The target is a putative restriction endonuclease domain-containing protein from Cyanophyceae.

Target sequence: MTALTGKYTLSQYFEQEIQSQTRHEYLDGKIIAMTGGTPTHNRIISNLLVALYTGLKNQPYAVFVTDQRLWIPERQIATYPDIMVMPEPLTYQEGRKDTLINPVLIAEVLSASTANYDREEKFAAYRTIATFQEYLLISQEKCYIEHFQKEGERWLFTAYESDRIIHLNSLGIQIVIADVYHKIIFENN

Starting minibinder: KITLSEAIEIARKLRKDFRDDSDGIIQVVIYFDDDDDDDDDDDAEAEFIYRPGDTVYSFKYNDDDD

Here is the predicted structure of the unmutated complex.
């Protein structure tokens, strides 16, 4: 059903989303269709999942990719980040069993069309989440990762342009950038 | 005060200036103004840190005029 004007309620969003064969974000009354990722996008997610899962295996954290809904109450946003790390036991949106609220880490694999939104407005929304400590923005076009790490009332930004090690201090693990890009071939020229 | 996009762009320009030092990393300490009652956009204060090996250089953006 297409709305001509006005805003959708959160209840209308969930009713539609439960019945939908594809995913949509909720942005404070707007429902926006999500597009699927390219093979490169999805392979980077798989590589990062392996690195995070392996590093966190014996710690009380769960790693989620692509199909896990996040609710951000301060901004009235429901979204599906590419990768999330959640503390165990999981904390759910009140009244739901399928929507989480308290990630420690979020990672997004960038596309040209979403890079500014992911860096600016999405990051600002994520910063309203009290548990949020680590943000990774991962290029699918070249070996390039941006890392924002919360330190008290400030954030440390680092841009990695080559194979290095990223220290995820909030989680006590490290990520080797070459592992994130393992077998990834960039379209060049 | 600067925006996040401006802070990142400055960091990129500074990294270009230090690119010959492959061990050097430029980091940015960012203080976001996330006050919900403030009309300011994503204004931030930034301190730039350059680490060529074991040496740390830092400076604040507001000390650099055009």
């Amino acid at each position: 059903m297409t709305a001509l004007t006005g805003k959708y309620t959160l209840s209308q969003y969930f009713e539609q989303e439960i019945q939908s064969q594809t995913r949509h974000e909720y942005l404070d009354g707007k429902i926006i269709a999500m597009t699927g990722g390219t093979p490169t996008h999805n392979r980077i997610i798989s590589n990062l999942l392996v690195a995070l899962y392996t590093g966190l295996k014996n710690q009380p954290y769960a790693v989620f990719v692509t199909d896990q809904r996040l609710w951000i109450p301060e901004r009235q946003i429901a979204t599906y980040p590419d990768i999330m790390v959640m503390p165990e036991p999981l904390t759910y949106q009140e009244g739901r069993k399928d929507t989480l609220i308290n990630p420690v880490l979020i990672a997004e694999v960038l596309s040209a069309s979403t890079a500014n939104y992911d860096r600016e407005e999405k990051f600002a929304a994520y910063r309203t989440i009290a548990t949020f400590q680590e943000y990774l923005l991962i290029s699918q076009e070249k070996c390039y990762i941006e890392h924002f790490q919360k330190e008290g009332e400030r954030w440390l930004f680092t841009a990695y342009e080559s194979d290095r090690i990223i220290h995820l201090n909030s989680l006590g693990i490290q990520i080797v950038i070459a592992d994130v890009y393992h077998k990834i071939i960039f379209e060049n020229n | 005060k600067i925006t996040l996009s401006e802070a990142i762009e400055i960091a990129r320009k500074l990294r270009k200036d230090f690119r010959d030092d492959s061990d050097g990393i430029i980091q940015v300490v960012i203080y976001f103004d996330d006050d919900d009652d403030d009309d300011d956009d994503d204004d931030a204060e930034a301190e730039f840190i350059y680490r060529p090996g074991d040496t740390v250089y830092s400076f604040k953006y507001n000390d650099d005029d055009d």

All structures and effects described here come from computational prediction and scoring of the interface, not from measurement.

## Step 1: Position 5

Mutating Ser5 to Lys, in the binder's first helix, leaves predicted affinity about unchanged. Serine hydrogen-bonds to the target's Glu120, whereas lysine, despite its complementary charge, only grazes Glu120 and Asn116. The starting design remains the template, the best design so far, on which each step builds.

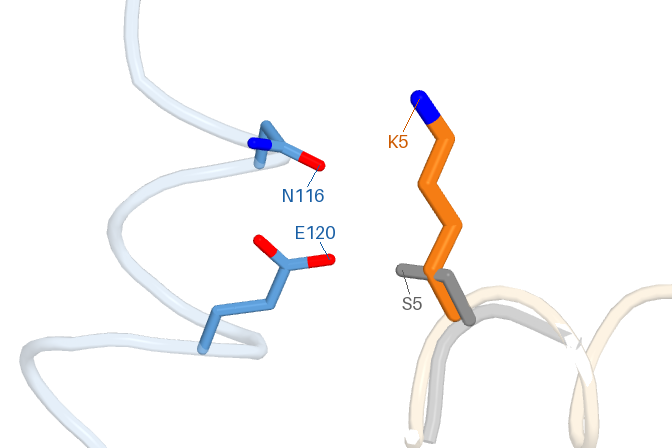
Ser5 to Lys near Asn116 and Glu120, with the old side chain gray, the new one orange and target residues blue. Throughout, dashed lines are the polar contacts of just the one model drawn; some don't hold up in repeat predictions, and the text doesn't count them.

## Step 2: Positions 31 and 32

With Tyr31 to Arg and Phe32 to Arg, the binder is predicted to bind far more weakly. In the template's first strand, Tyr31 packs against and hydrogen-bonds to the target's Arg154, while Phe32 lies against its Phe123, Arg127 and Trp155. The variant has no reliable pose. Replacing aromatic rings with positive charges beside target arginines is plausibly unfavorable.

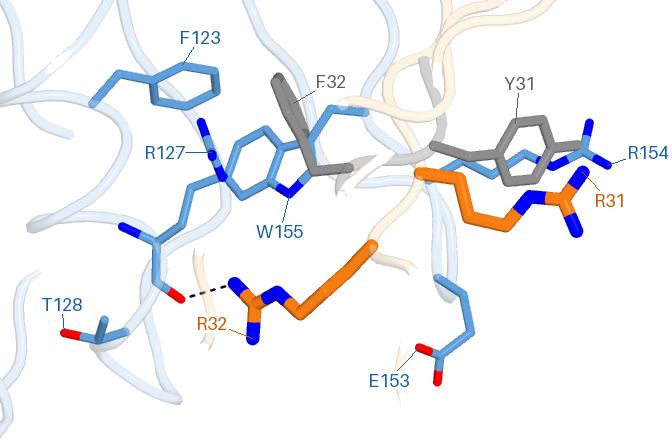
Tyr31 to Arg and Phe32 to Arg, with the target's Phe123, Arg127, Arg154 and Trp155.

## Step 3: Positions 4 and 15

The helix mutations Leu4 to Ala and Arg15 to Leu make little difference to the score. Ala4 loses contact with the target's Phe148, but binder Ile8 now reaches that ring. Leu15 trades a salt bridge to the target's Glu161 for packing against Ala159 and Glu161. The new packing may offset the losses.

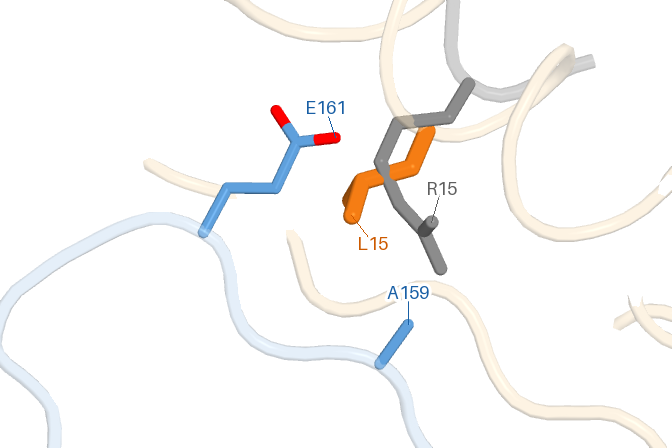
Arg15 to Leu beside the target's Ala159 and Glu161.

## Step 4: Positions 23 and 24

Asp23 to Phe and Gly24 to Phe are together predicted to destabilize the complex. Both original loop residues only brush the target's Arg164, and the variant cannot be placed with confidence. Lost contacts hardly explain this, although the loop may need glycine's flexibility or lack room for the rings.

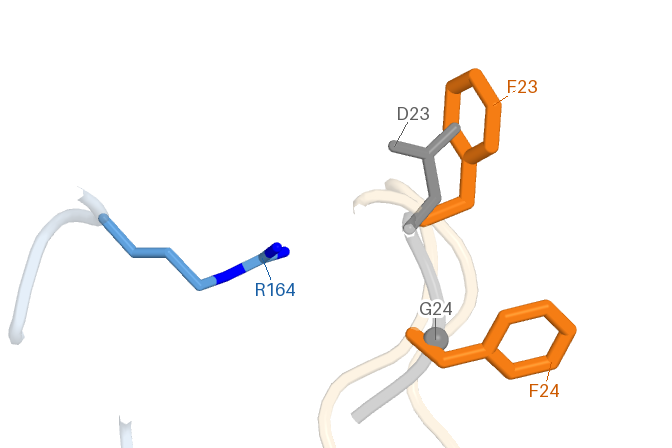
Asp23 to Phe and Gly24 to Phe near the target's Arg164.

## Step 5: Positions 15 and 22

Arg15 to Val with Ser22 to Tyr leaves predicted binding essentially level. Val15 packs on the target's Ala159 and Glu161 in place of the salt bridge, and the loop at 22 loses its backbone hydrogen bond to the target's Arg164. The binder shifts, suggesting that it can settle differently without these polar links.

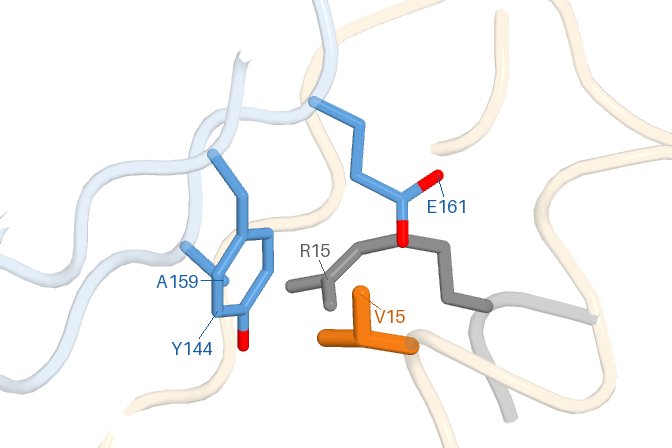
Arg15 to Val among the target's Tyr144, Ala159 and Glu161.

## Step 6: Positions 32 and 34

On mutating Phe32 to Ile and Asp34 to Trp, predicted affinity falls sharply. The pair removes both the ring lying against the target's Phe123, Arg127 and Trp155 and a loop salt bridge to Arg127, and no dependable pose emerges. As in step 2, Phe32 is lost, which suggests its importance without isolating it.

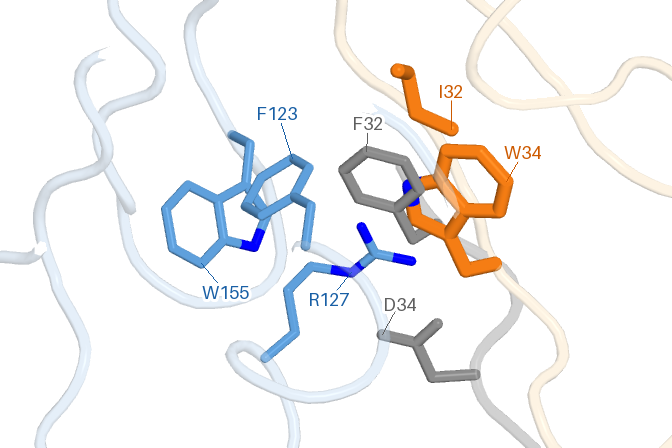
Phe32 to Ile and Asp34 to Trp, laid onto the template's pose by the target's Phe123, Arg127 and Trp155.

## Step 7: Positions 8 and 15

Ile8 to Val and Arg15 to Leu give a design comparable to the template by the score. The smaller valine still packs against the target's Arg119 and Phe157. Binder Arg19 takes over the salt bridge to the target's Glu161, possibly compensating for Arg15.

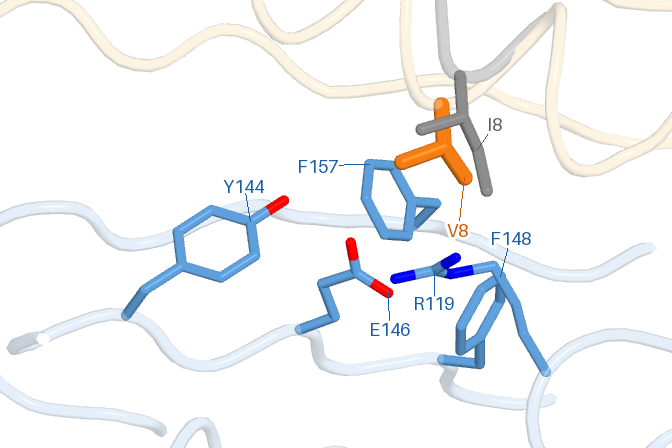
Ile8 to Val near the target's Arg119, Phe148 and Phe157.

## Step 8: Position 8

Ile8 to Leu is predicted to improve binding, and the variant becomes the template. Leucine meets the same target residues, Arg119 and Phe157, while binder Ile25 moves from the target's Arg164 to Thr158 and binder Leu4 leaves Phe148. These contacts do not clearly explain the gain. Leucine's shape and greater helix propensity may contribute.

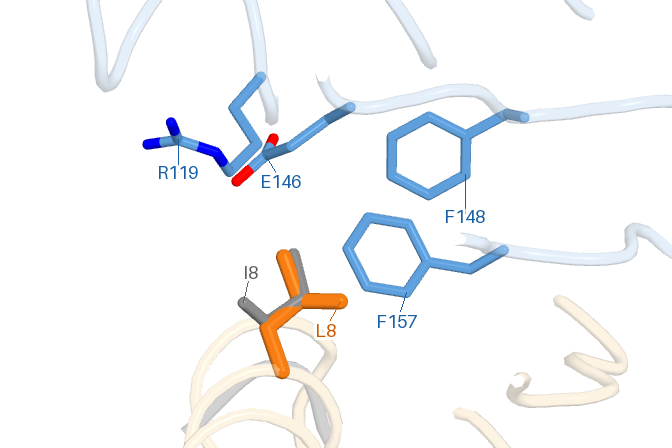
Ile8 to Leu with the target's Arg119, Glu146, Phe148 and Phe157.

## Step 9: Positions 5 and 11

With Ser5 to Arg and Ala11 to His, predicted affinity rises. Arg5 replaces serine's hydrogen bond to the target's Glu120 with a salt bridge, which lysine did not form in step 1. His11 reaches the target's Phe157, where alanine had no stable contact. Either could account for the gain, and both enter the template.

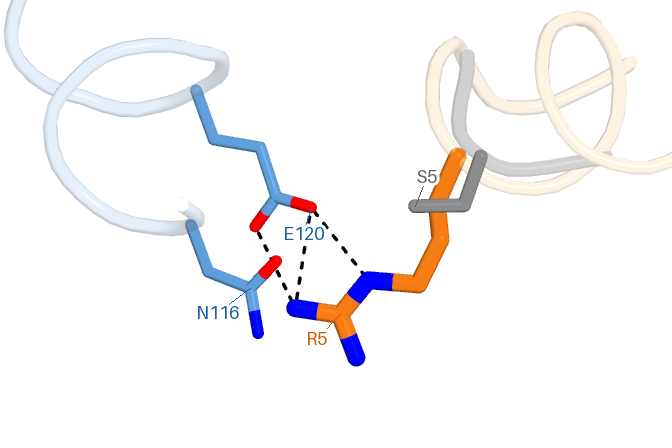
Ser5 to Arg beside the target's Asn116 and Glu120.

## Step 10: Positions 41 and 43

Asp41 to Asn and Asp43 to Ile, in an acidic binder loop, are predicted to stabilize the complex. Neither aspartate held a lasting contact, nor does Ile43. Asn41, however, packs on the target's Glu120 and hydrogen-bonds to its backbone and to Arg127. Binder Asp40 also gains a salt bridge to the target's Arg75 and a backbone hydrogen bond to Arg127. Shedding negative charge may let the loop approach Glu120. Both mutations are kept.

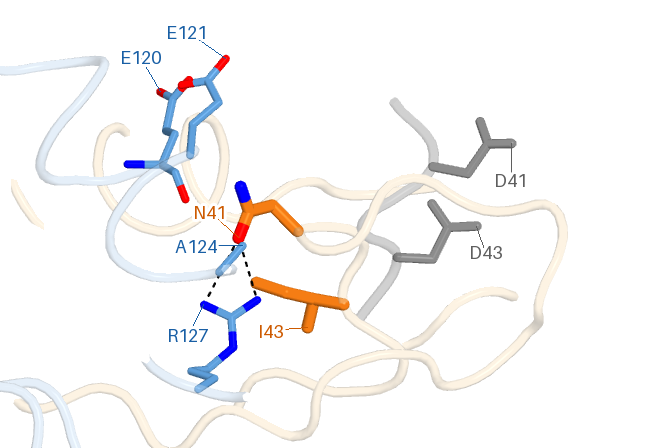
Asp41 to Asn and Asp43 to Ile near the target's Glu120 and Arg127, with the earlier binder laid onto the new pose.

## Step 11: Positions 32 and 41

Phe32 to Trp combined with Asn41 to Ile is predicted to impair binding. Trp32 retains the target partners Phe123, Arg127 and Trp155. Ile41 still packs on the target's Glu120, but its side chain cannot hydrogen-bond. The lost bonds are a likely cost, though tryptophan's bulk may also matter.

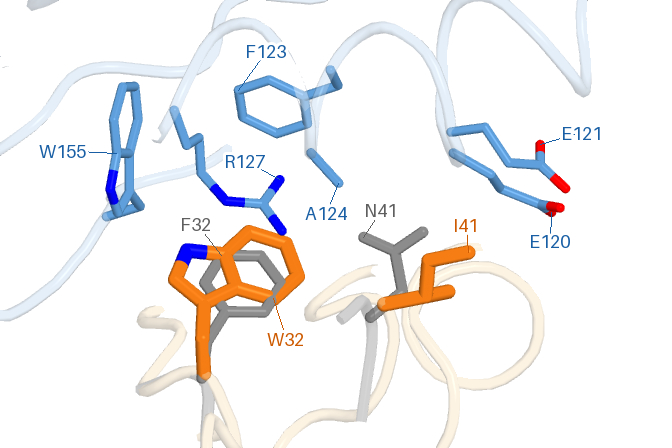
Phe32 to Trp and Asn41 to Ile, with the target's Glu120, Phe123, Arg127 and Trp155.

## Step 12: Positions 4 and 8

The variant carrying Leu4 to Val and Leu8 to Ser is far inferior by the score. Leu8 had packed against the target's Arg119, Phe148 and Phe157, whereas serine only hydrogen-bonds to its Glu146. Val4 keeps the target's Phe148 but loses Phe123, and binder Arg5 loses its salt bridge. New hydrogen bonds apparently cannot replace the helix's hydrophobic packing.

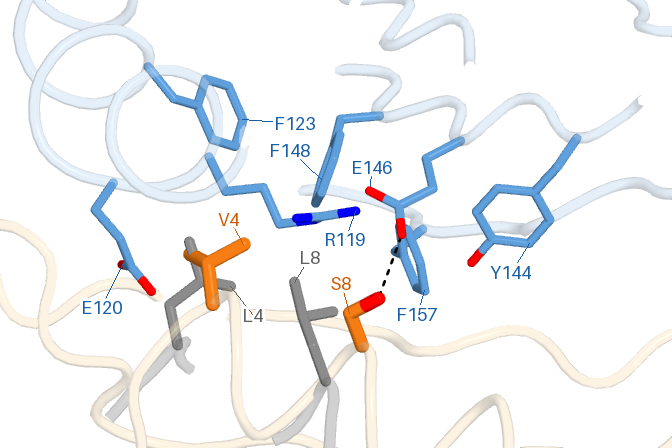
Leu4 to Val and Leu8 to Ser among the target's Arg119, Phe123, Glu146, Phe148 and Phe157.

## Step 13: Positions 31 and 40

Tyr31 to Asp and Asp40 to Trp have little net effect on predicted affinity. Asp31, like tyrosine, packs on the target's Arg154. Trp40 exchanges the salt bridge to the target's Arg75 for packing on Arg75 and Ala124, keeping the backbone bond to Arg127. The pairing could conceal opposing effects.

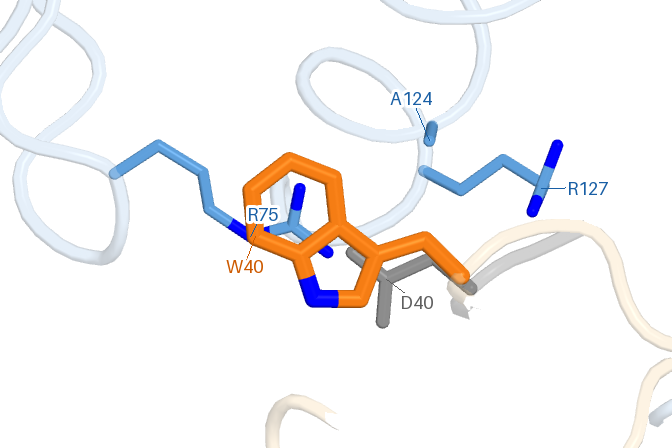
Asp40 to Trp by the target's Arg75, Ala124 and Arg127.

## Step 14: Positions 15 and 26

With Arg15 to Asn and Ile26 to Val, the binder is predicted to bind about as tightly as before. Asn15 gives up the target's Ala159 and Glu161, but binder Arg19 again supplies the salt bridge. Ile26, in the strand, scarcely reached the target's Phe157, so shortening it probably sacrifices little.

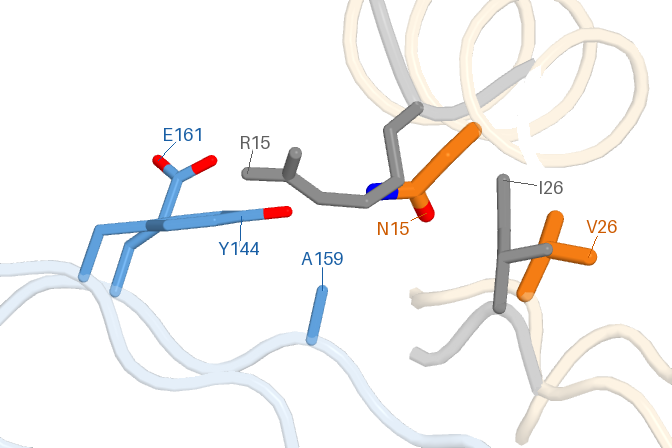
Arg15 to Asn and Ile26 to Val, with the target's Tyr144, Ala159 and Glu161.

## Step 15: Positions 28 and 30

With Val28 to Ala and Ile30 to Leu, the binder is predicted to bind more tightly, and both mutations are carried forward. These strand positions keep their backbone hydrogen bonds to the target's Phe157 and Trp155, respectively. Ala28 still packs on Phe157, Leu30 loses the target's Phe148, and binder Val29 gains its Leu156. The strands may fit together better, but the contacts offer no clear cause.

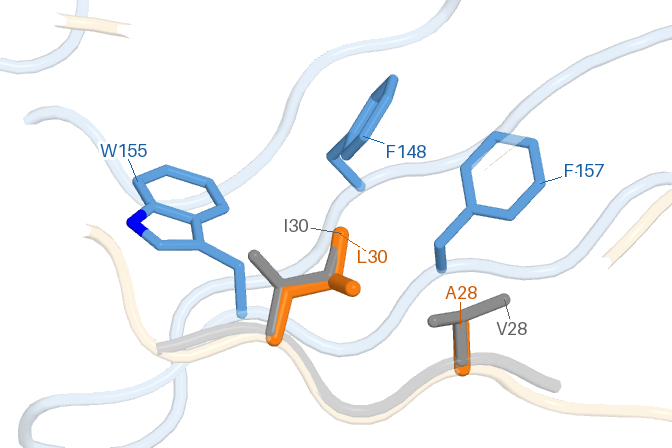
Val28 to Ala and Ile30 to Leu against the target's Phe148, Trp155 and Phe157.

## Step 16: Position 31

Tyr31 to Asp, on its own, is predicted to destabilize the complex. In this template, tyrosine both packs on and hydrogen-bonds to the target's Arg154. Aspartate keeps only the packing and forms no salt bridge. The neutral result in step 13 may reflect compensation by Trp40, or a template in which that hydrogen bond was absent.

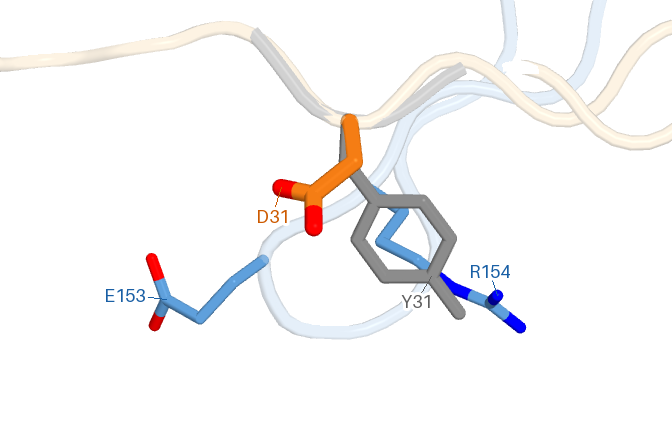
Tyr31 to Asp beside the target's Glu153 and Arg154.

## Step 17: Positions 17 and 40

Asp17 to Leu and Asp40 to Pro leave the score much as it was. Helix position 17 has no persistent target contact with either residue. Pro40 loses the salt bridge to the target's Arg75 but packs on Ala124 and preserves the backbone bond to Arg127. As with Trp40, the main chain seems to matter more than the charge.

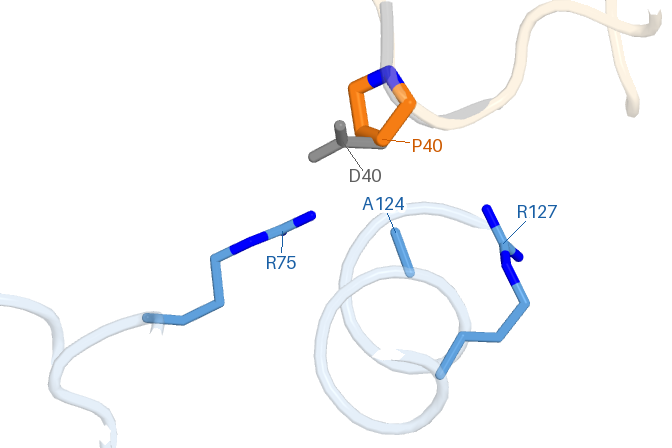
Asp40 to Pro near the target's Arg75, Ala124 and Arg127.

## What the predictions favor

The best design is the template from step 15, carrying Arg5, Leu8, His11, Ala28, Leu30, Asn41 and Ile43. It is far superior to the start by the score, and its interface is predicted with confidence.

Final sequence: KITLREALEIHRKLRKDFRDDSDGIIQAVLYFDDDDDDDDNDIAEAEFIYRPGDTVYSFKYNDDDD

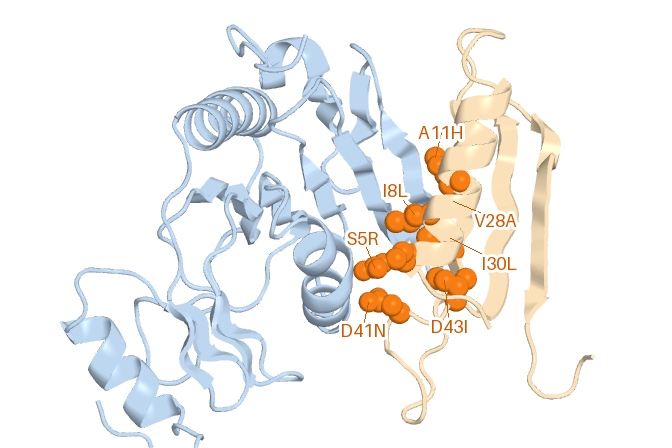
The final complex, with the target pale blue, the binder pale orange and side chains that differ from the start as orange spheres.

The predictions favor a binder strand paired with the target's Trp155 and Phe157 through the backbone of Leu30 and Ala28. Aromatic residues follow: binder Tyr31 against the target's Arg154, and binder Phe32 against its Phe123, Arg127 and Trp155. The helix does best with leucine at 8, covering the target's Arg119, Phe148 and Phe157. It also benefits from Arg5 and His11 as a pair, facing the target's Glu120 and Phe157. In the loop, the Asn41 and Ile43 pair is favored, with the neutral amide bonding to the target's Glu120 backbone and Arg127.

Binder positions 15 and 40 tolerate varied side chains. The predictions disfavor aspartate alone at 31 and, within the pairs tested, a small polar residue at 8, a nonaromatic residue at 32, a hydrophobic residue at 41, and bulky rings at 23 and 24.